Side-chain substitutions in a nanobody against ThiS

The starting design was a nanobody modelled against the sulfur carrier protein ThiS from Neoehrlichia mikurensis. Every structure and binding verdict here came from computation rather than experiment.

Target: MEFKCIYKNYSYSIINIIIRGKHLINVKINNNSKTLPLNTTLSEVLDNYNTGISFAVALNNKLVPKAHYEGVYLKDGDVIDIVYPMQGG

Starting nanobody: QVQLQESGGGLVQPGGSLRLSCAASGSVSSIDNMGWYRQVPGKERELVATITSSGTTKFADSARGRFTISRGNAKNTVYLQMNNLKPEDTAVYYCWSAEDGYGRTFTWGQGTQVTVSS

In silico complex, binder last:
């Protein structure tokens, strides 16, 4: 009885760890590793960088126009680079 | 390369319904998520709804509760069912797709006009 309860509880813990792994993705944002929920969009990440100053965004070294942010779902291993414009000349 | 063809736009009275369709052709096996944006003249395009290949959906606040989005069984057609339409829903509606892969490639349709007027 007691052994069965212990085994059952241990099995639930392992299952929860596996389920959490399938519901999470790991990305890099400006070379900083972040763990995010599955189905997080680029727009949702960029809300944390909204300082009122416009920026450019590259996803896996390809520029992403602002119009696409809300439709882009992030994937495990994605690399996001957020670049603020520099004043030149 | 993916090409997108919209249909189903038109004129409708307030409170009415329309169903937009978008068919993808070309390299359709690479499509991950699809969706609809809309644009009122003089404004930026805004998201209406997206749907992933797994069926996860997201909606703009203005669309939630009135619109639904679905994909055909082959995953290369997307539909937008618009109910209880209001004059402020008047816009050009654009089908949109994102290809899966390292860099993602995004594609716009040509747009279909939706006009809600009495």
């Amino acid at each position: 009885m007691e052994f069965k309860c212990i085994y059952k509880n241990y099995s639930y813990s392992i299952i929860n760890i596996i389920i959490r792994g399938k519901h999470l993705i790991n990305v890099k944002i400006n070379n900083n590793s972040k763990t995010l929920p599955l189905n997080t969009t680029l727009s949702e990440v960029l809300d944390n960088y909204n300082t009122g100053i416009s920026f450019a965004v590259a996803l896996n070294n390809k520029l992403v126009p602002k119009a696409h942010y809300e439709g882009v779902y992030l994937k495990d291993g994605d690399v996001i680079d957020i670049v603020y414009p520099m004043q030149g000349g | 390369q993916v090409q997108l063809q919209e249909s189903g736009g038109g004129l409708v009275q307030p409170g009415g319904s329309l169903r937009l369709s978008c068919a993808a052709s070309g390299s359709v096996s690479s499509i991950d998520n699809m969706g609809w944006y809309r644009q009122v003249p003089g404004k930026e395009r805004e998201l209406v709804a997206t749907i992933t290949s797994s069926g996860t959906t997201k909606f703009a606040d203005s669309a939630r509760g009135r619109f639904t989005i679905s994909r055909g069984n082959a995953k290369n057609t997307v539909y937008l069912q618009m109910n209880n339409l209001k004059p402020e829903d008047t816009a050009v509606y654009y089908c949109w797709s994102a290809e899966d892969g390292y860099g993602r490639t995004f594609t716009w349709g040509q747009g279909t006009q939706v006009t809600v007027s009495s």

Numbering runs sequentially along each chain, without an antibody scheme. The binder's CDR1 and CDR2 met target Y73, with CDR2 also reaching N39 and E44. Framework residues and CDR3 covered the target's helical stretch around A67 to G71, and CDR3 extended to N60, K62 and D78. Substitutions below are always in the binder, their contact partners are in the target, and "the template" means the best design so far.

1. The first mutant combined T50I, R104Y and T105G. T50 in CDR2 had hydrogen-bonded to Y73. In CDR3, R104 had contacted L59 and K62 and formed a salt bridge with D78, while T105 bonded to K62. Together, the substitutions greatly weakened the predicted association. No reliable pose emerged, perhaps because several polar anchors went at once.

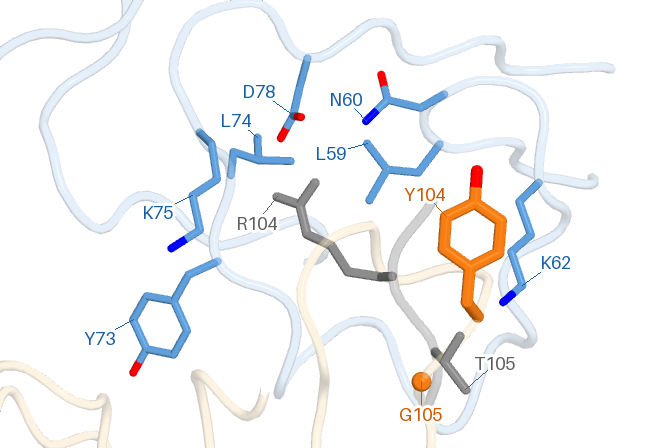
R104Y and T105G overlaid on the template's pose near target L59, K62 and D78, with old side chains gray, new ones orange and target residues blue. Dashes in these pictures mark polar contacts in a single prediction; the text counts only contacts that most of the models share.

2. G103D replaced a CDR3 glycine that grazed L59, N60 and K62. It made the binder stickier in the model and entered the template. The aspartate only brushed K62, and T105 lost its hydrogen bond there, so the contacts did not explain the gain. A negative charge near that lysine may have helped.

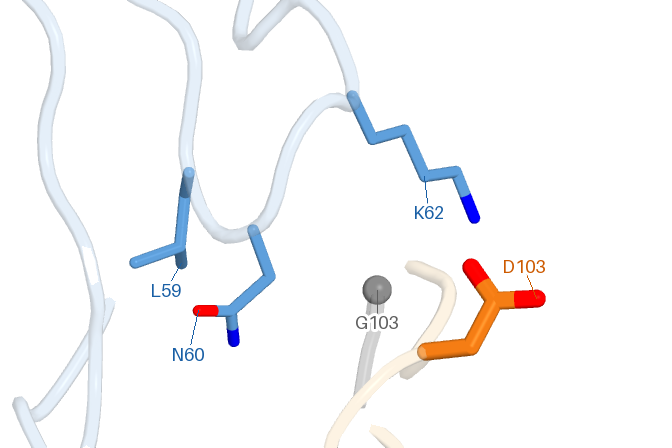
G103D beside target L59, N60 and K62.

3. Next came T52S, W96Y and Y102N. T52 had rested on Y73, W96 at the base of CDR3 had bonded to H68 and covered G71 and V72, and Y102 had contacted N60. The trio probably improved binding, by prediction, and all three were carried forward. S52, S54 and K58 gained hydrogen bonds to N39, Y96 bonded to the G71 backbone, and N102 kept the N60 contacts. The smaller residues may have let the loops settle better, though none could take sole credit.

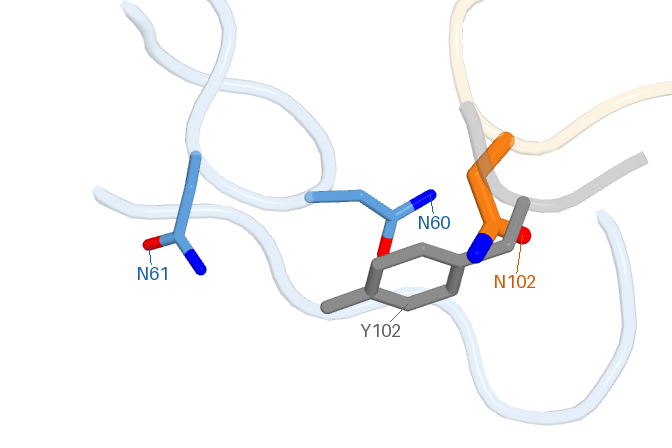
Y102N with target N60 and N61.

4. This mutant carried K58R, D100Y and T105F. K58 in CDR2 had paired with E44, packed against T41 and bonded to the N39 backbone, while D100 and T105 skimmed K75 and K62. Predicted association was strongly disfavored relative to the template, with no dependable pose. Arginine kept the charge, so its shape or the two new rings may have been the problem.

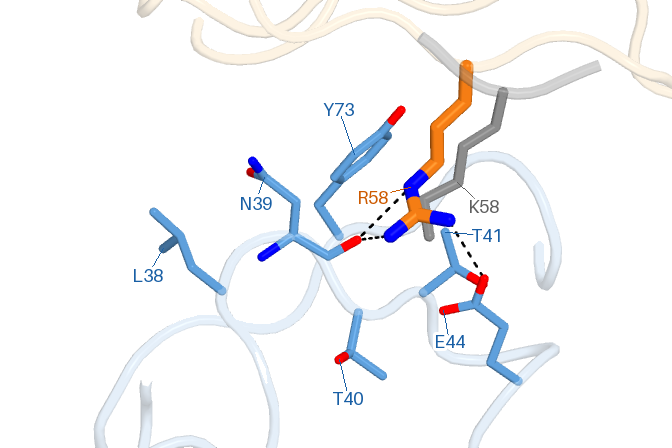
K58R among target N39, T41, E44 and Y73.

5. T50H, A98T and T105S changed a threonine that bonded to and lay against Y73, plus CDR3 residues just reaching G71 and K62. With these adopted, the target was expected to be held far more weakly. The complex could not be placed confidently; histidine may have crowded Y73, but it was not tested alone.

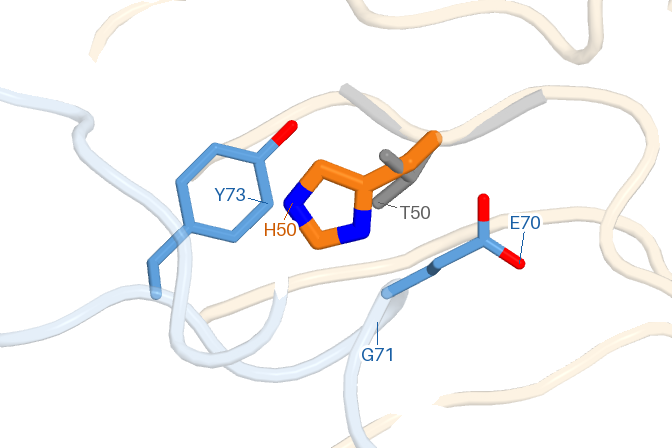
T50H overlaid on the template's pose near target E70, G71 and Y73.

6. S52K, D100E and F106L came together. S52 had contacted N39 and Y73, D100 had grazed K75, and F106 in CDR3 had covered H68, G71 and V72. The set sharply weakened the computed association. K52 kept the serine's contacts, but S54 and T56 lost their bonds to N39, L106 missed V72, and R104 sat close to the like-charged K75. Poorer packing and repulsion plausibly added up.

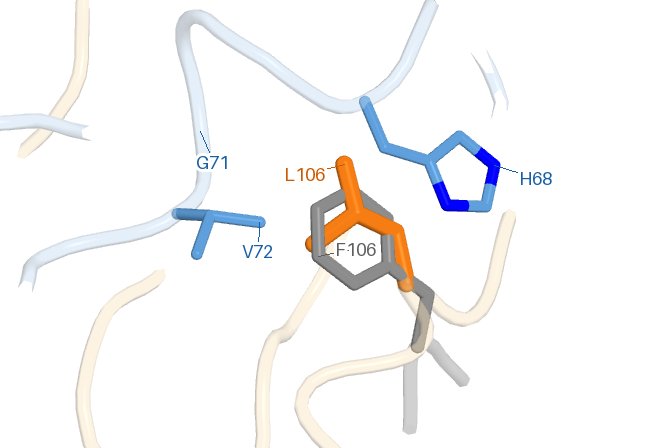
F106L against target H68, G71 and V72.

7. N33F, K58H and D100W followed. N33 in CDR1 had bonded to the G71 backbone and leaned on Y73, K58 had paired with E44, and D100 had skimmed K75. The modelled binder became much less sticky, without a convincing pose. Phenylalanine cannot make asparagine's hydrogen bond and histidine is mostly neutral, so either loss could have mattered.

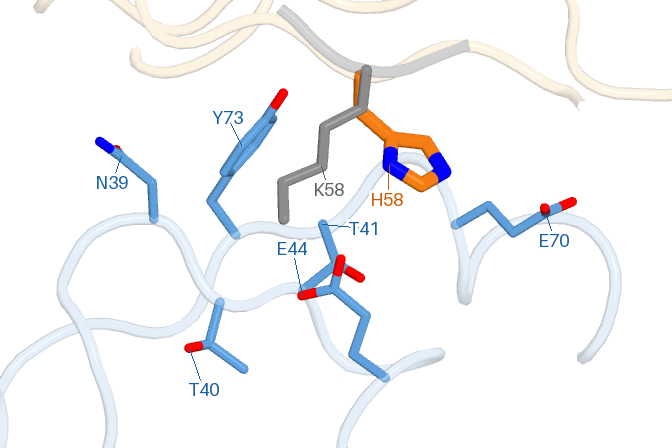
K58H overlaid on the template's pose near target N39, T41 and E44.

8. Y96K replaced the tyrosine that lay on G71 and bonded to its backbone. It was predicted to impair binding severely, and no trustworthy pose was found. A glycine leaves backbone exposed for a flat ring to cover, which a flexible, charged lysine probably did poorly.

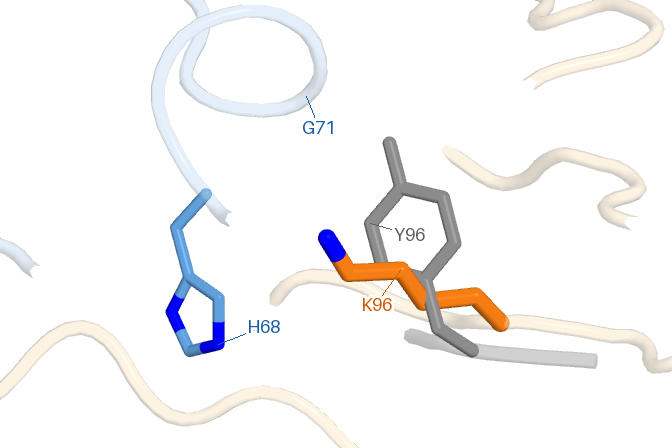
Y96K near target H68 and G71.

9. I51L, S54R and T56I all fell in CDR2, where I51 had barely reached Y73 and both S54 and T56 had bonded to N39. Computed association was disfavored relative to the template. L51 made no lasting contact, R54 lay against L38, and I56 still touched N39 but could not bond to it. S52 and Y96 also lost hydrogen bonds, and the new packing apparently did not compensate.

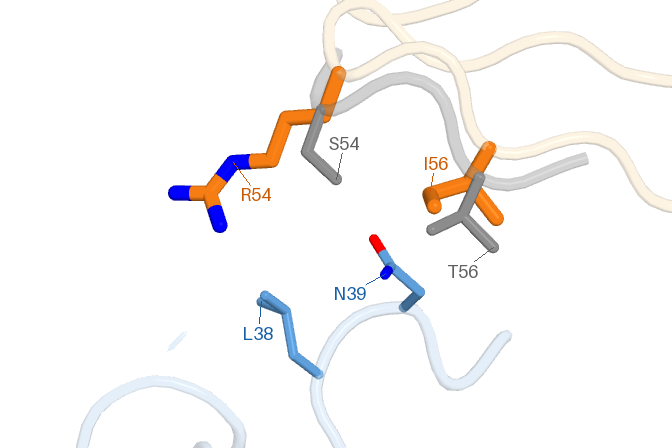
T56I and S54R beside target L38 and N39.

10. R104Q changed the arginine that paired with D78, bonded to the Y73 backbone and lay across L59 and K75. The predicted grip on the target was far weaker, and the pose became uncertain. Glutamine is shorter and neutral, suggesting that reach and positive charge mattered here.

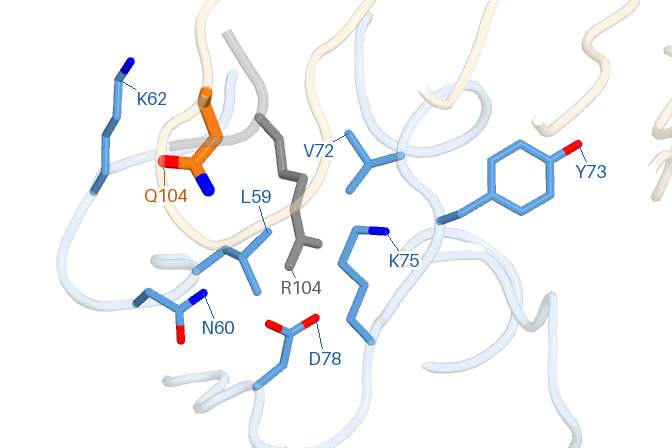
R104Q overlaid on the template's pose near target L59, Y73, K75 and D78.

11. I51V, K58Y and F106Q altered a marginal Y73 contact, the salt bridge to E44 and the ring over H68, G71 and V72. They greatly weakened the modelled association, leaving no credible pose. Giving up both a charge pair and nonpolar packing was the likely cost.

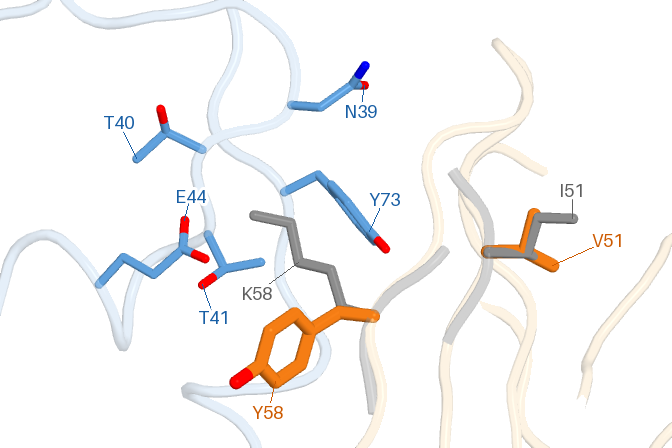
K58Y and I51V overlaid on the template's pose near target N39, E44 and Y73.

12. T56R, A98R and D100R replaced a hydrogen-bond partner of N39 and two residues at the fringes of G71 and K75. The binder was predicted to be far less sticky, and it found no reliable placement. Three arginines may have brought too much bulk, or too much positive charge near K75.

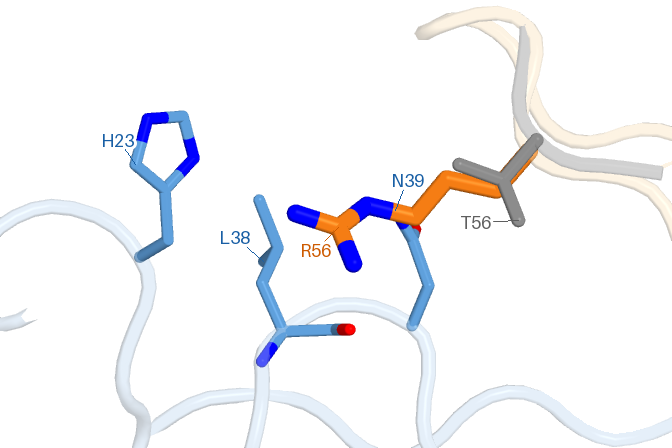
T56R overlaid on the template's pose near target H23, L38 and N39.

13. S52T restored the original threonine where serine had bonded to N39 and rested on Y73. It made essentially no difference to predicted binding, and the template kept serine. T52 still touched Y73, but hydrogen bonds from positions 52, 54 and 96 disappeared. Those particular bonds therefore seemed dispensable, and T52S was unlikely to explain the third mutant's gain by itself.

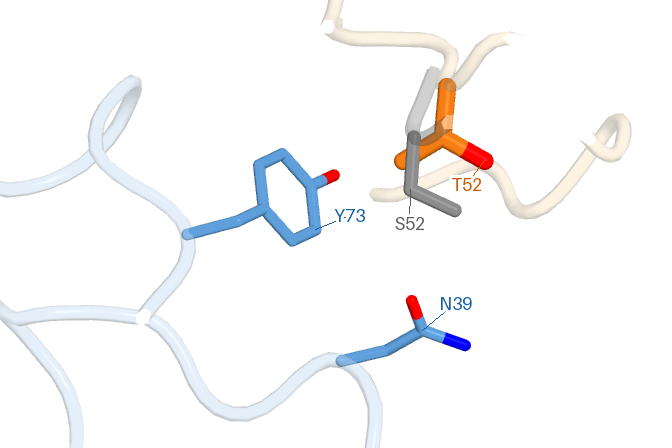
S52T with target N39 and Y73.

14. K58M changed only the lysine contacting N39, T41 and E44. Its predicted association fell far below the template's, with no secure pose. Methionine is similarly long but lacks the charged amine, implicating the salt bridge and backbone hydrogen bond.

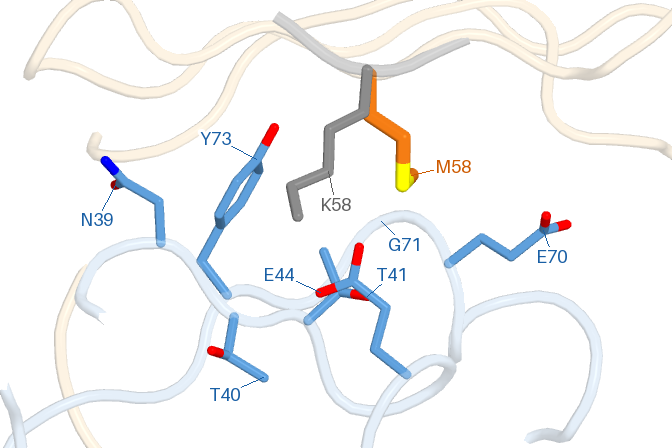
K58M overlaid on the template's pose near target N39, T41 and E44.

15. Y96Q replaced the ring on G71 with an amide. The target was expected to be held much more weakly. Q96 made no persistent contact, and framework Y37 lost its bond to the A67 backbone. As with lysine, hydrogen-bonding ability apparently could not stand in for an aromatic face.

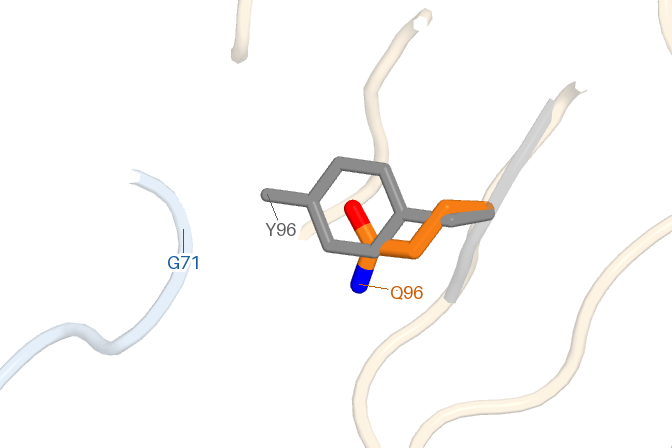
Y96Q near target G71.

16. Y96L, N102H and D103M changed the CDR3 residues resting on G71, N60 and K62, respectively. They severely weakened the computed association, and no clear pose resulted. Losing the ring at 96 fitted the earlier pattern, though the other two substitutions may have contributed.

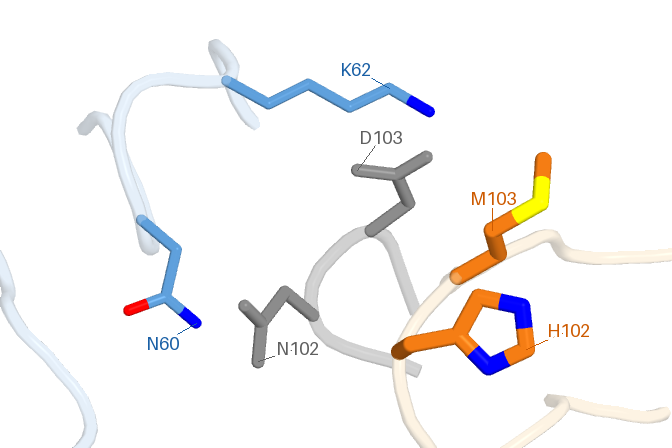
N102H and D103M overlaid on the template's pose near target N60 and K62.

17. Y96W and N102Y restored the original residues facing G71 and N60, while D100Y changed the aspartate skimming K75. The modelled binder was much less sticky. W96 regained its bond to H68 and packed on G71 and V72, but neither new tyrosine held a contact, and F106 left G71. Tryptophan had been accommodated before, so a shifted CDR3 was one possible cause.

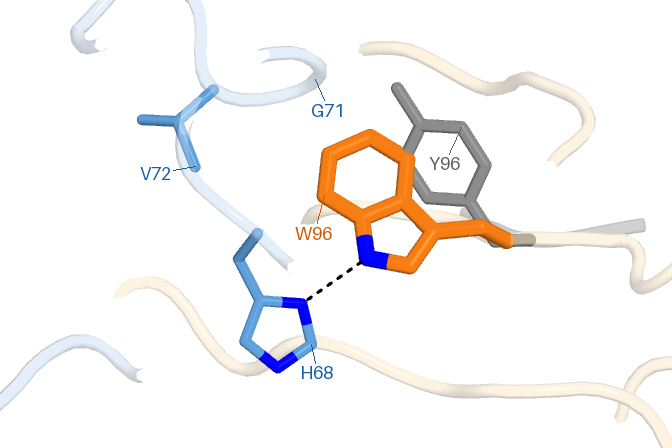
Y96W with target H68, G71 and V72.

The best design overall was the third mutant, carrying T52S, W96Y, Y102N and G103D. Its predicted binding was far better than the starting design's, with moderate confidence in the interface.

Final nanobody: QVQLQESGGGLVQPGGSLRLSCAASGSVSSIDNMGWYRQVPGKERELVATISSSGTTKFADSARGRFTISRGNAKNTVYLQMNNLKPEDTAVYYCYSAEDGNDRTFTWGQGTQVTVSS

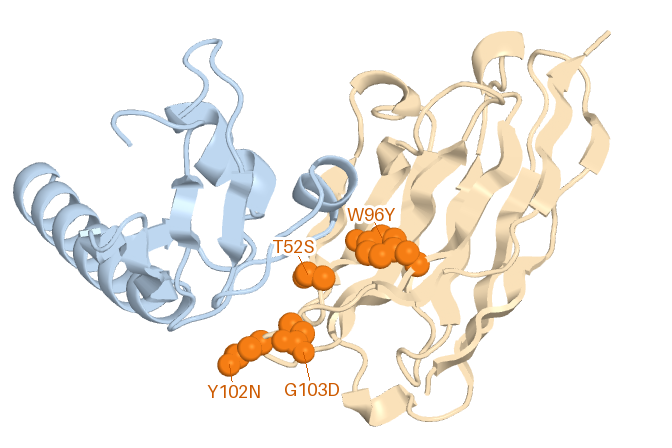
The final complex, with the target pale blue, the binder pale orange and side chains differing from the start as orange spheres.

The predictions favored three binder anchors, each supported by single substitutions: lysine at 58 for target E44, arginine at 104 for target D78, and an aromatic ring at 96 over target G71, with tyrosine in the best design. Aspartate also beat glycine at 103, near target K62, and either serine or threonine suited 52.

With less certainty, since the changes came in groups, they favored keeping binder N33 and T50 against target Y73, small hydroxyl residues at 54 and 56 beside target N39, N102 at target N60, and F106 over target H68 to V72. The things to avoid were neutralizing either salt bridge, removing the ring at 96, and adding several bulky residues at once, even at lightly touching positions.